# Fitting a Minibinder to an Arginine-Rich Helical Surface

The target, an integration host factor-like helix-two turn-helix domain-containing protein, posed a problem of mixed chemistry. Its binding site combined exposed leucines and alanines with many arginines and a few glutamates. A partner had to cover nonpolar surface while accommodating long, charged side chains that are costly to take out of water.

Target sequence: MSLKPLTDSERTLAREKATAARTVRAELKSRLKSGDITVGEVINGHSSEEAIGRLRVLDLLKALPGVGEKRAAGIMDAVGIASTRRVRGLGIHQRRALVEHLRHHSANSRP

The starting design was a 63-residue minibinder that met this site with two helices.

Starting sequence: SLLEYASKQFDILLNQLEMYLKQLRKELRGAGMSQATTNRILKRIEDGFDRVYDFVKEEIKKQ

Predicted complex (target, then binder):
């Protein structure tokens, strides 16, 4: 028994999924920048979604207003999250610690 | 840009590899491998894809 080449339908689906994932990530980053959604809501409510779960925590944090590469890396270091960690790879303790750190050290709070 | 094009093509490739993993799951299960063992193997492979994806994206950024 052996693996079969992908069908044309499967190849089309692969392209469509890539486009959809980019759209989902772009919308998420826009909502983070505007404050329409918090990091806590993303990591606790959406981390099992493929497009969001595969997103690096560093890239998620950089979507926040006023948070660039250096500040995002500093946040991750302070919480003890490896620099390459993906959203789906955050354990419950790290999720809590990240959310608490952002509440304590970040101005991005919900009204 | 060429960098954005390359990144998009690599995203498509990753999705295609995931589809081959679905075929692999069927083959391993059909050959008698337990669901638990099959899940562990495929998760390890998927994590490897994530690491390779990150490496490729960073190398493209250097161009």
């Amino acid at each position: 028994m052996s693996l079969k080449p992908l069908t044309d339908s499967e190849r089309t689906l692969a392209r469509e999924k890539a486009t959809a994932a980019r759209t989902v990530r772009a919308e998420l980053k826009s909502r983070l920048k505007s404050g329409d959604i918090t990091v806590g809501e993303v990591i606790n409510g959406h981390s099992s979604e493929e497009a969001i779960g595969r997103l690096r925590v560093l890239d998620l944090l950089k979507a926040l207003p006023g948070v660039g590469e250096k500040r995002a890396a500093g946040i991750m270091d302070a919480v003890g999250i490896a620099s390459t960690r993906r959203v789906r790879g955050l354990g419950i303790h790290q999720r809590r610690a990240l959310v608490e750190h952002l509440r304590h050290h970040s101005a991005n709070s919900r009204p | 840009s060429l960098l954005e094009y390359a990144s998009k093509q690599f995203d498509i490739l990753l999705n295609q590899l995931e589809m081959y993993l679905k075929q692999l799951r069927k083959e391993l299960r059909g050959a008698g491998m337990s669901q638990a063992t099959t899940n562990r193997i495929l998760k390890r492979i998927e994590d490897g894809f994530d690491r390779v994806y990150d490496f490729v994206k960073e190398e493209i950024k250097k161009q």

Every structure and binding outcome described here was computed rather than measured. In each round, one or more swaps were made in the parent, the best design up to that point, and the variant was compared with it.

## Around the target's Arg54 and Arg88

Round 1 made the swap Leu14Tyr in the binder's first helix, where leucine only grazed the target's Arg54. Predicted binding after the swap was far stronger, and the variant became the parent.

The tyrosine lay against the target's Glu50 and Arg54 and formed a hydrogen bond with its Arg88. The binder's Asp11 also gained salt bridges to the target's Arg25 and Arg54. A longer side chain with a polar tip probably bridged a gap that leucine had left open.

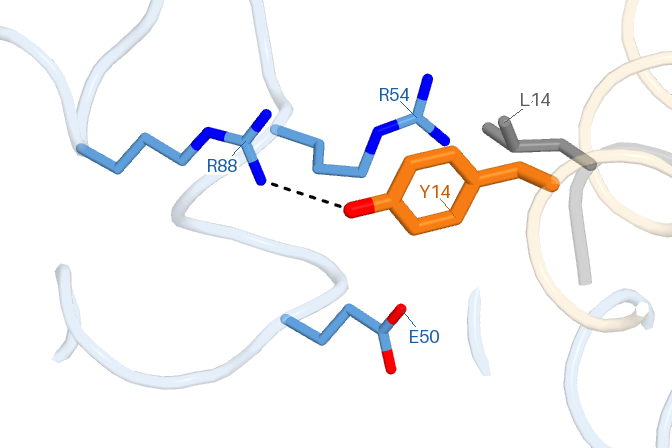
Leu14Tyr beside the target's Glu50, Arg54 and Arg88, with the old side chain gray, the new one orange and target residues blue. Dashes in these pictures mark polar contacts in a single prediction; a bond that most other predictions lack is treated as absent in the text.

Round 2 tried Asp50His in the second helix, where aspartate formed salt bridges with the target's Arg54, Arg86 and Arg88. The variant was predicted to bind far less avidly than the parent and was dropped. No reliable bound arrangement emerged, so there were no new contacts to inspect. A bulky, mostly neutral ring may have fitted poorly among the three arginines.

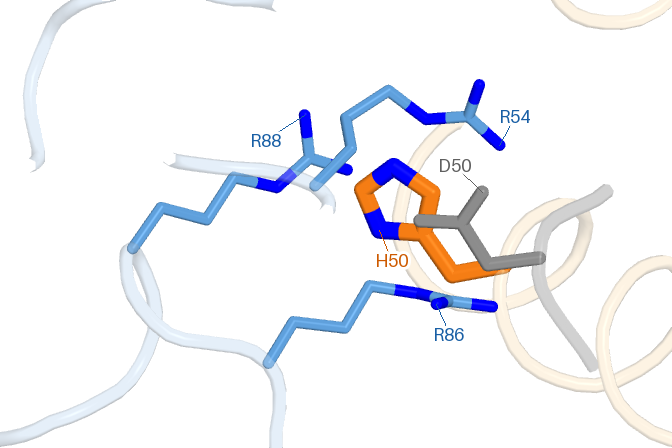
Asp50His laid onto the parent's pose, near the target's Arg54, Arg86 and Arg88.

## The first helix and the target's Ala14 to Arg22

Round 3 combined Asn15Glu + Glu27Gln. The binder's Asn15 touched the target's Ala14 and Lys17 and hydrogen-bonded to the backbone of that alanine, while its Glu27 rested on the target's Met1. In the prediction, the pair seemed to help binding greatly, and both swaps were carried forward.

The new Glu15 lost the backbone bond but extended its packing to the target's Ala18, despite lying near the like-charged target Glu50. The new Gln27 kept its contact and added a hydrogen bond to the backbone of the target's Ser2. Broader packing or the added bond could have helped, but neither swap was tested alone.

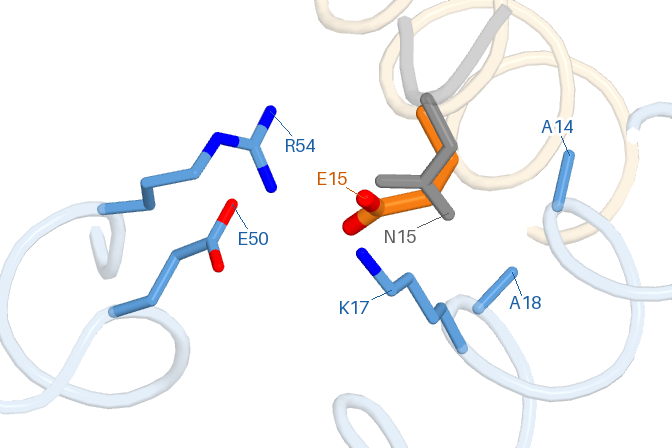
Asn15Glu with the target's Ala14, Lys17, Ala18, Glu50 and Arg54.

Round 4 reversed a charge with Lys8Glu, at a first-helix position that leaned on the target's Arg22. As modeled, the swap appeared to leave binding unaffected, and the parent stayed. Glutamate touched the same arginine without forming a salt bridge, and the binder's Glu4 lost its bridge to it. Placing an acid beside an arginine evidently did not guarantee a useful pairing.

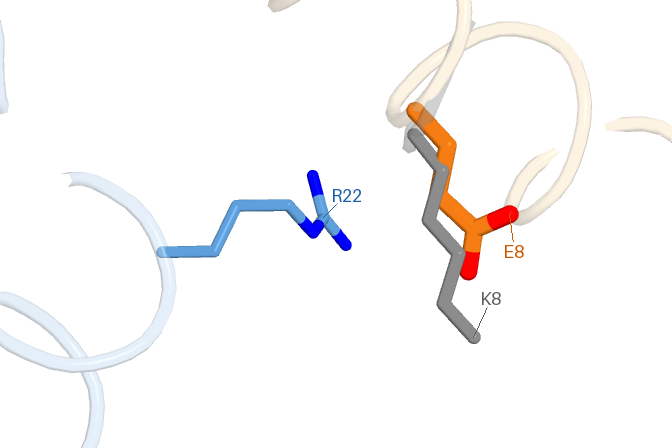
Lys8Glu beside the target's Arg22.

Round 5 tested Glu15Arg, replacing the glutamate that lay across the target's Ala14, Lys17 and Ala18. The variant was expected to bind much less tightly than the parent and was set aside. Its placement on the target was uncertain. Arginine is longer than either asparagine or glutamate, so crowding, or repulsion from the target's Lys17, was a plausible cause.

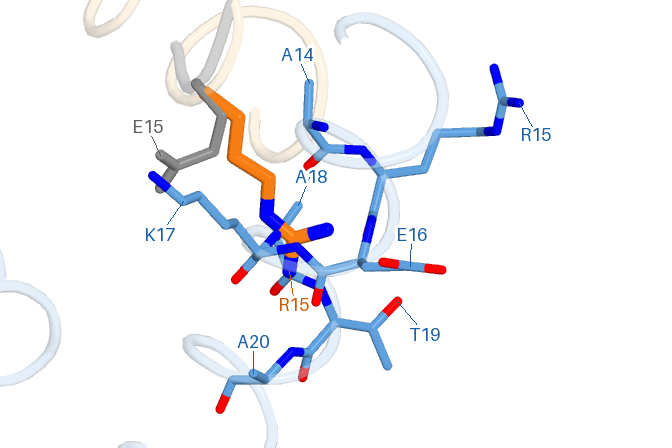
Glu15Arg laid onto the parent's pose, along the target's Ala14 to Ala20.

Round 6 paired Asp11Gly + Glu15His. The binder's Asp11 formed salt bridges with the target's Arg22 and Arg25, and its Glu15 covered the alanine patch beside the target's Lys17. Together the swaps made a far looser binder in the prediction, and neither was kept.

Again the complex could not be modeled with confidence. Glycine cannot form those salt bridges and tends to destabilize helices, while histidine brings a ring to a closely packed spot. Either change could have been responsible.

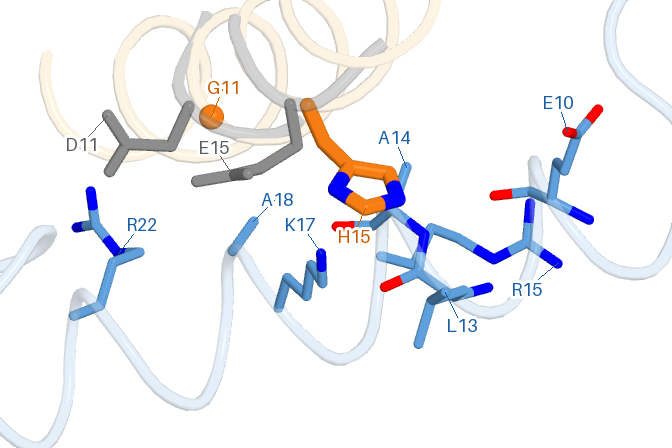
Asp11Gly + Glu15His laid onto the parent's pose, with target residues including Ala14, Lys17, Ala18 and Arg22.

Round 7 changed the same aspartate alone with Asp11Tyr, replacing the partner of the target's Arg22 and Arg25. Computed binding after the swap was far weaker, so aspartate stayed.

The tyrosine found no stable contact and the binder shifted, with its Glu4 and Ser7 both losing their hold on the target's Arg22. This suggested that a small acid anchored this end of the helix, a reading also consistent with the glycine variant.

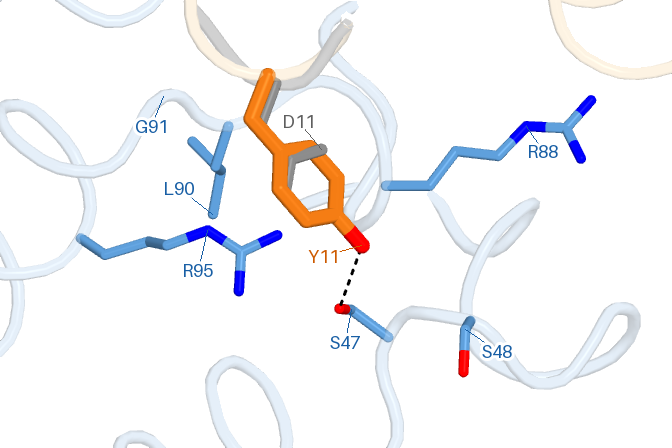
Asp11Tyr with the parent laid onto the new pose, near target residues including Ser47, Ser48, Arg88 and Arg95.

## The second helix and the target's Arg86

Round 8 tried Asp50Glu. In this parent, the aspartate lay against the target's Arg86 and formed a salt bridge with it. The variant was predicted to bind about as well as the parent and was not adopted. Glutamate bridged to both Arg54 and Arg86 of the target, while the binder's Tyr20 lost contact with the target's Pro5. The site seemed to have room for a longer acid without rewarding it.

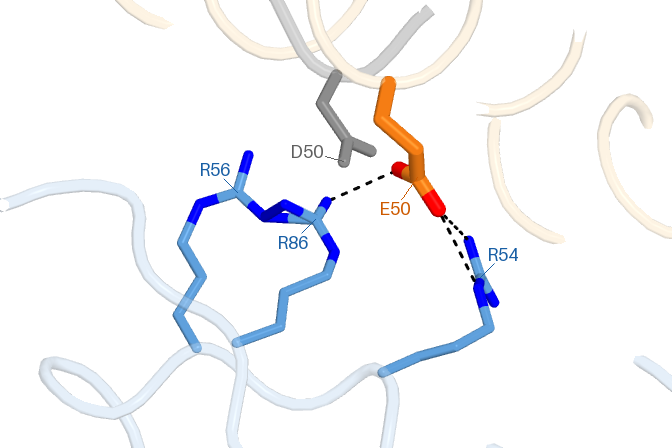
Asp50Glu with the target's Arg54, Arg56 and Arg86.

Round 9 moved one helical turn along to Tyr53Glu, where tyrosine made only glancing contact with the target's Arg56. The modeled swap seemed to help binding, and it joined the parent.

The glutamate formed salt bridges with the target's Arg54 and Arg86, and the binder's Asp54 gained contact with the target's Thr84. The likely benefit was that an underused ring had given way to a charge able to engage two arginines.

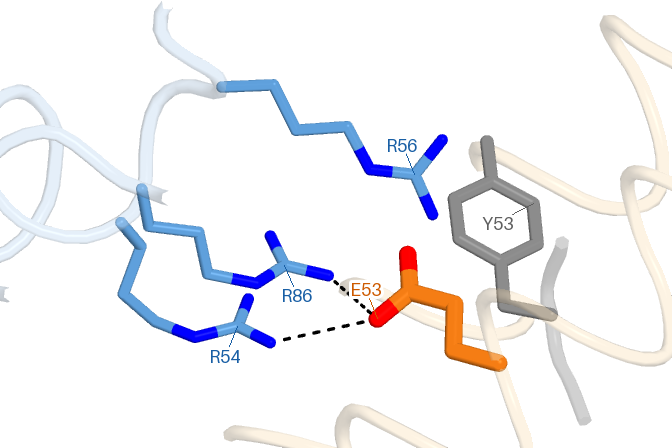
Tyr53Glu among the target's Arg54, Arg56 and Arg86.

## The flanks at the target's amino terminus and Arg56

Round 10 introduced Gln16Met in the first helix, where glutamine touched the target's Leu6. Modeling showed binding essentially unaffected, and the parent was retained. Methionine kept that contact and reached the target's Arg11, but the binder's Lys22 came near the like-charged target Lys17. The extra packing may have been too modest to matter, or offset by repulsion.

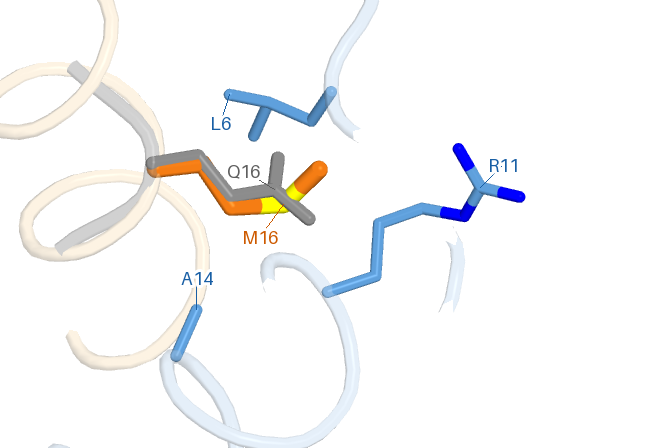
Gln16Met with the target's Leu6, Arg11 and Ala14.

Round 11 altered both helices with Ile12Lys + Asp54Thr. The isoleucine sat against the target's Arg15 and Ala18, and the aspartate bridged the target's Arg56 and Arg86 while touching its Thr84. The variant was expected to bind far less tightly than the parent and was discarded.

No dependable pose was obtained. One swap put a positive charge at a packing position next to an arginine, and the other removed an acid from between two more. Both were plausible liabilities, but their effects could not be separated.

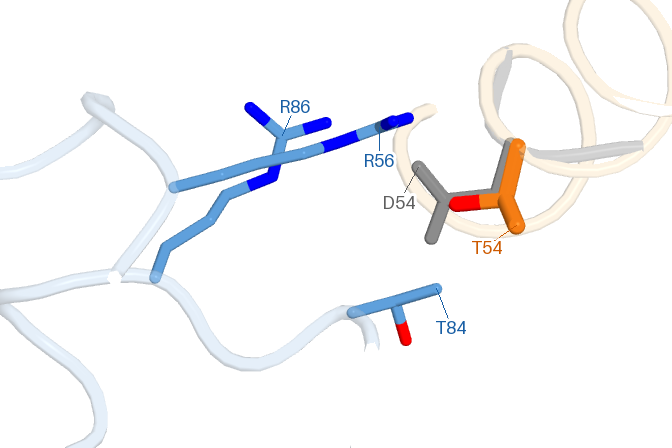
Asp54Thr laid onto the parent's pose, with the target's Arg56, Thr84 and Arg86.

Round 12 tested Lys57Ile, at a second-helix lysine close to the like-charged target Arg56. The swap made the binder neither tighter nor looser in the prediction, so lysine remained. Isoleucine scarcely reached the arginine, and the binder's Lys22 again approached the target's Lys17. The original repulsion was perhaps mild, since a flexible lysine can turn toward water.

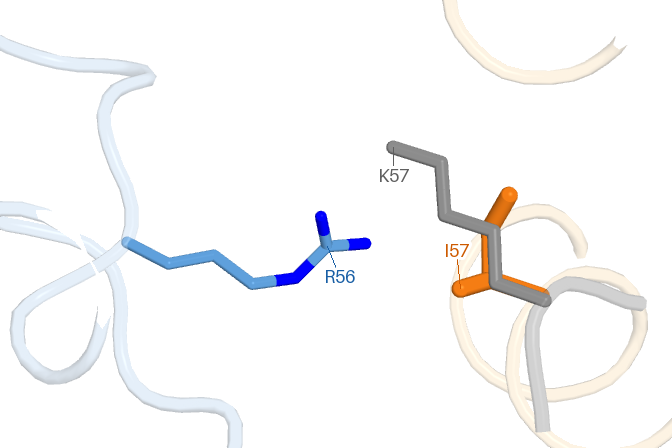
Lys57Ile beside the target's Arg56.

Round 13 made the swap Gln27Val, where glutamine touched the target's Met1 and hydrogen-bonded to the backbone of its Ser2. Predicted binding afterward was about the same, and the parent stood. Valine rested on both residues without the hydrogen bond, and the binder's Tyr20 lost contact with the target's Leu3. That bond therefore appeared dispensable, at least when packing took its place.

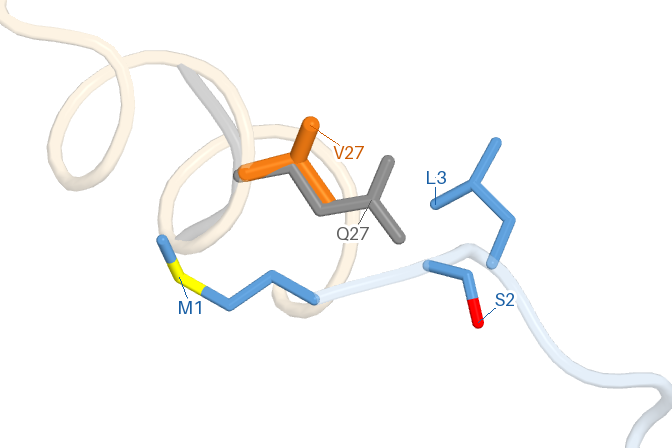
Gln27Val with the target's Met1, Ser2 and Leu3.

Round 14 combined Lys8Gln + Glu18Leu in the first helix. The lysine leaned on the target's Arg22, and the glutamate lay near the target's Glu50. The variant was computed to bind about as avidly as the parent and was not carried forward. Glutamine preserved the arginine contact, while leucine only brushed the target's glutamate. Removing like charges seemed to offer little when no substantial contact replaced them.

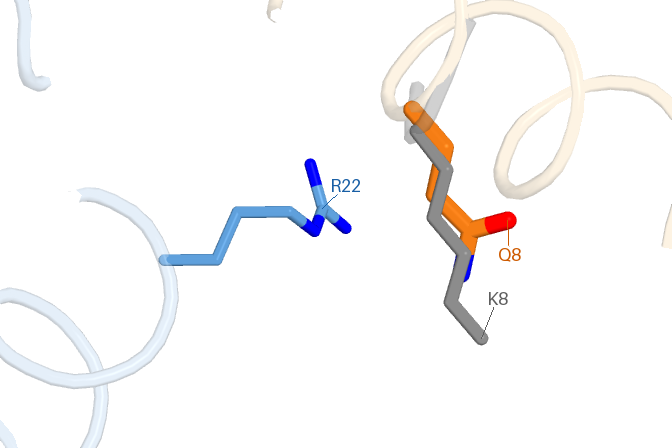
Lys8Gln beside the target's Arg22.

Round 15 tried Leu24Val + Gln27Asp, also in the first helix. The leucine grazed the target's Leu3, and the glutamine met its Met1 and Ser2. The pair seemed binding-neutral in the model, leaving the parent unchanged. Valine's contact was just as slight, and aspartate kept the methionine contact but lost the backbone bond. This end of the interface appeared tolerant, possibly because the target's terminal loop could adjust.

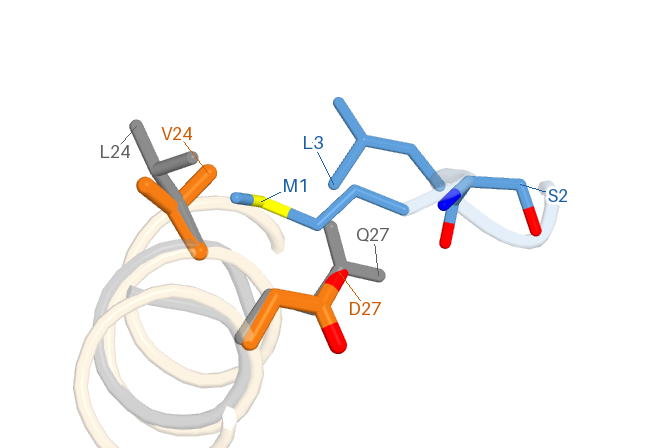
Leu24Val + Gln27Asp with the target's Met1, Ser2 and Leu3.

## The arginine cluster and the target's Lys4

Round 16 introduced Gln23Arg + Glu53Arg. The first-helix glutamine touched the target's Lys4 and hydrogen-bonded to its backbone, while the glutamate bridged the target's Arg54 and Arg86. As modeled, the pair appeared to impair binding, and it was rejected.

The binder's Arg23 kept the backbone bond and gained a salt bridge to the target's Glu10. Its Arg53 lost both bridges and faced the positive charges of the target's Arg56 and Arg86. The charge reversal was a plausible cause, though no variant isolated it.

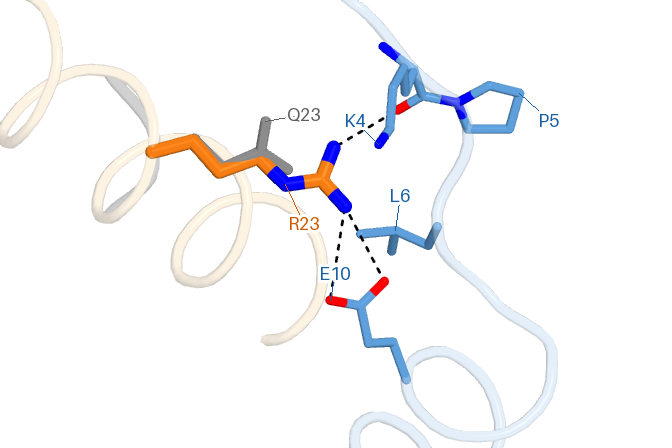
Gln23Arg with the parent laid onto the new pose, near the target's Lys4, Pro5, Leu6 and Glu10.

Round 17 paired Tyr14Leu + Glu46Gln. The tyrosine lay against the target's Glu50 and Arg54 and hydrogen-bonded to its Glu50 and Arg88, whereas the second-helix glutamate hardly touched that Arg88. The swaps were predicted to make a looser binder than the parent, and neither was kept.

Leucine made only a faint contact with the target's Arg54, and glutamine stayed as marginal as the residue it replaced. Losing the tyrosine's bonds and packing would fit the result of round 1, although the second swap may also have contributed.

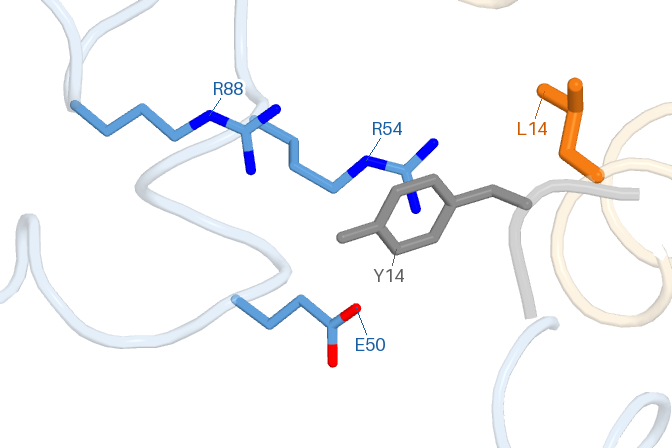
Tyr14Leu with the target's Glu50, Arg54 and Arg88.

Round 18 tested Asp50Ser, where the parent's aspartate formed salt bridges with the target's Arg54, Arg86 and Arg88. Predicted binding after the swap was about the same, and aspartate was retained.

Serine hydrogen-bonded to the target's Arg86 and touched its Thr84. Other contacts rearranged: the binder's Glu15 gained a bridge to the target's Arg54, while the binder's Asp11 and Glu53 each lost one. A charge at position 50 thus seemed optional in this parent. Histidine may have fared poorly because of its shape, or because the earlier parent lacked the acids at positions 15 and 53.

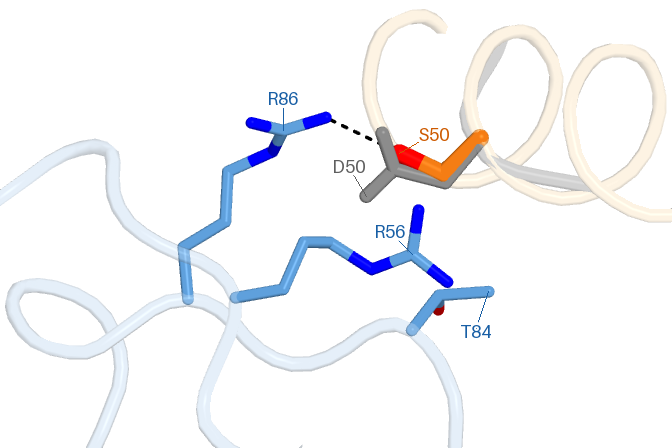
Asp50Ser with the parent laid onto the new pose, near the target's Arg56, Thr84 and Arg86.

## The whole interface

The best design overall came from round 9. It carried Leu14Tyr + Asn15Glu + Glu27Gln + Tyr53Glu and was predicted to bind far better than the start.

Final sequence: SLLEYASKQFDILYEQLEMYLKQLRKQLRGAGMSQATTNRILKRIEDGFDRVEDFVKEEIKKQ

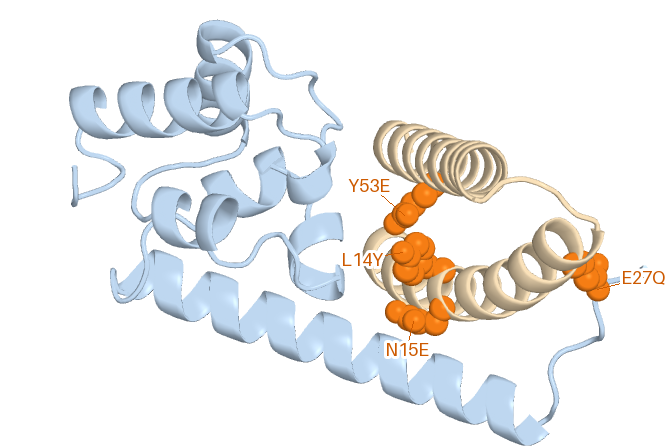
The final complex, with the target pale blue, the binder pale orange and the side chains that differ from the start as orange spheres.

On the binder's first helix, the predictions favored tyrosine at position 14, for both packing and hydrogen bonds, and aspartate at 11, facing the target's Arg22 and Arg25. They preferred glutamate to arginine at 15, with Ile12 packing alongside. The binder's Met19 and Tyr20 covered the patch around the target's Leu6, but were never varied.

On the second helix, they favored an acidic face toward the target's Arg54, Arg56, Arg86 and Arg88. Glutamate at binder position 53 had the clearest support, and aspartate at 54 was tested only in a double swap. Position 50 accepted aspartate, glutamate or serine. Across the binder, the swaps tried at 8, 16, 18, 24 and 57, and the replacements for Gln27, made little predicted difference.

The changes to avoid, by these predictions, were tyrosine at 11, arginine at 15 and histidine at 50, along with combinations that removed an arginine's acidic partner while adding positive charge to the interface.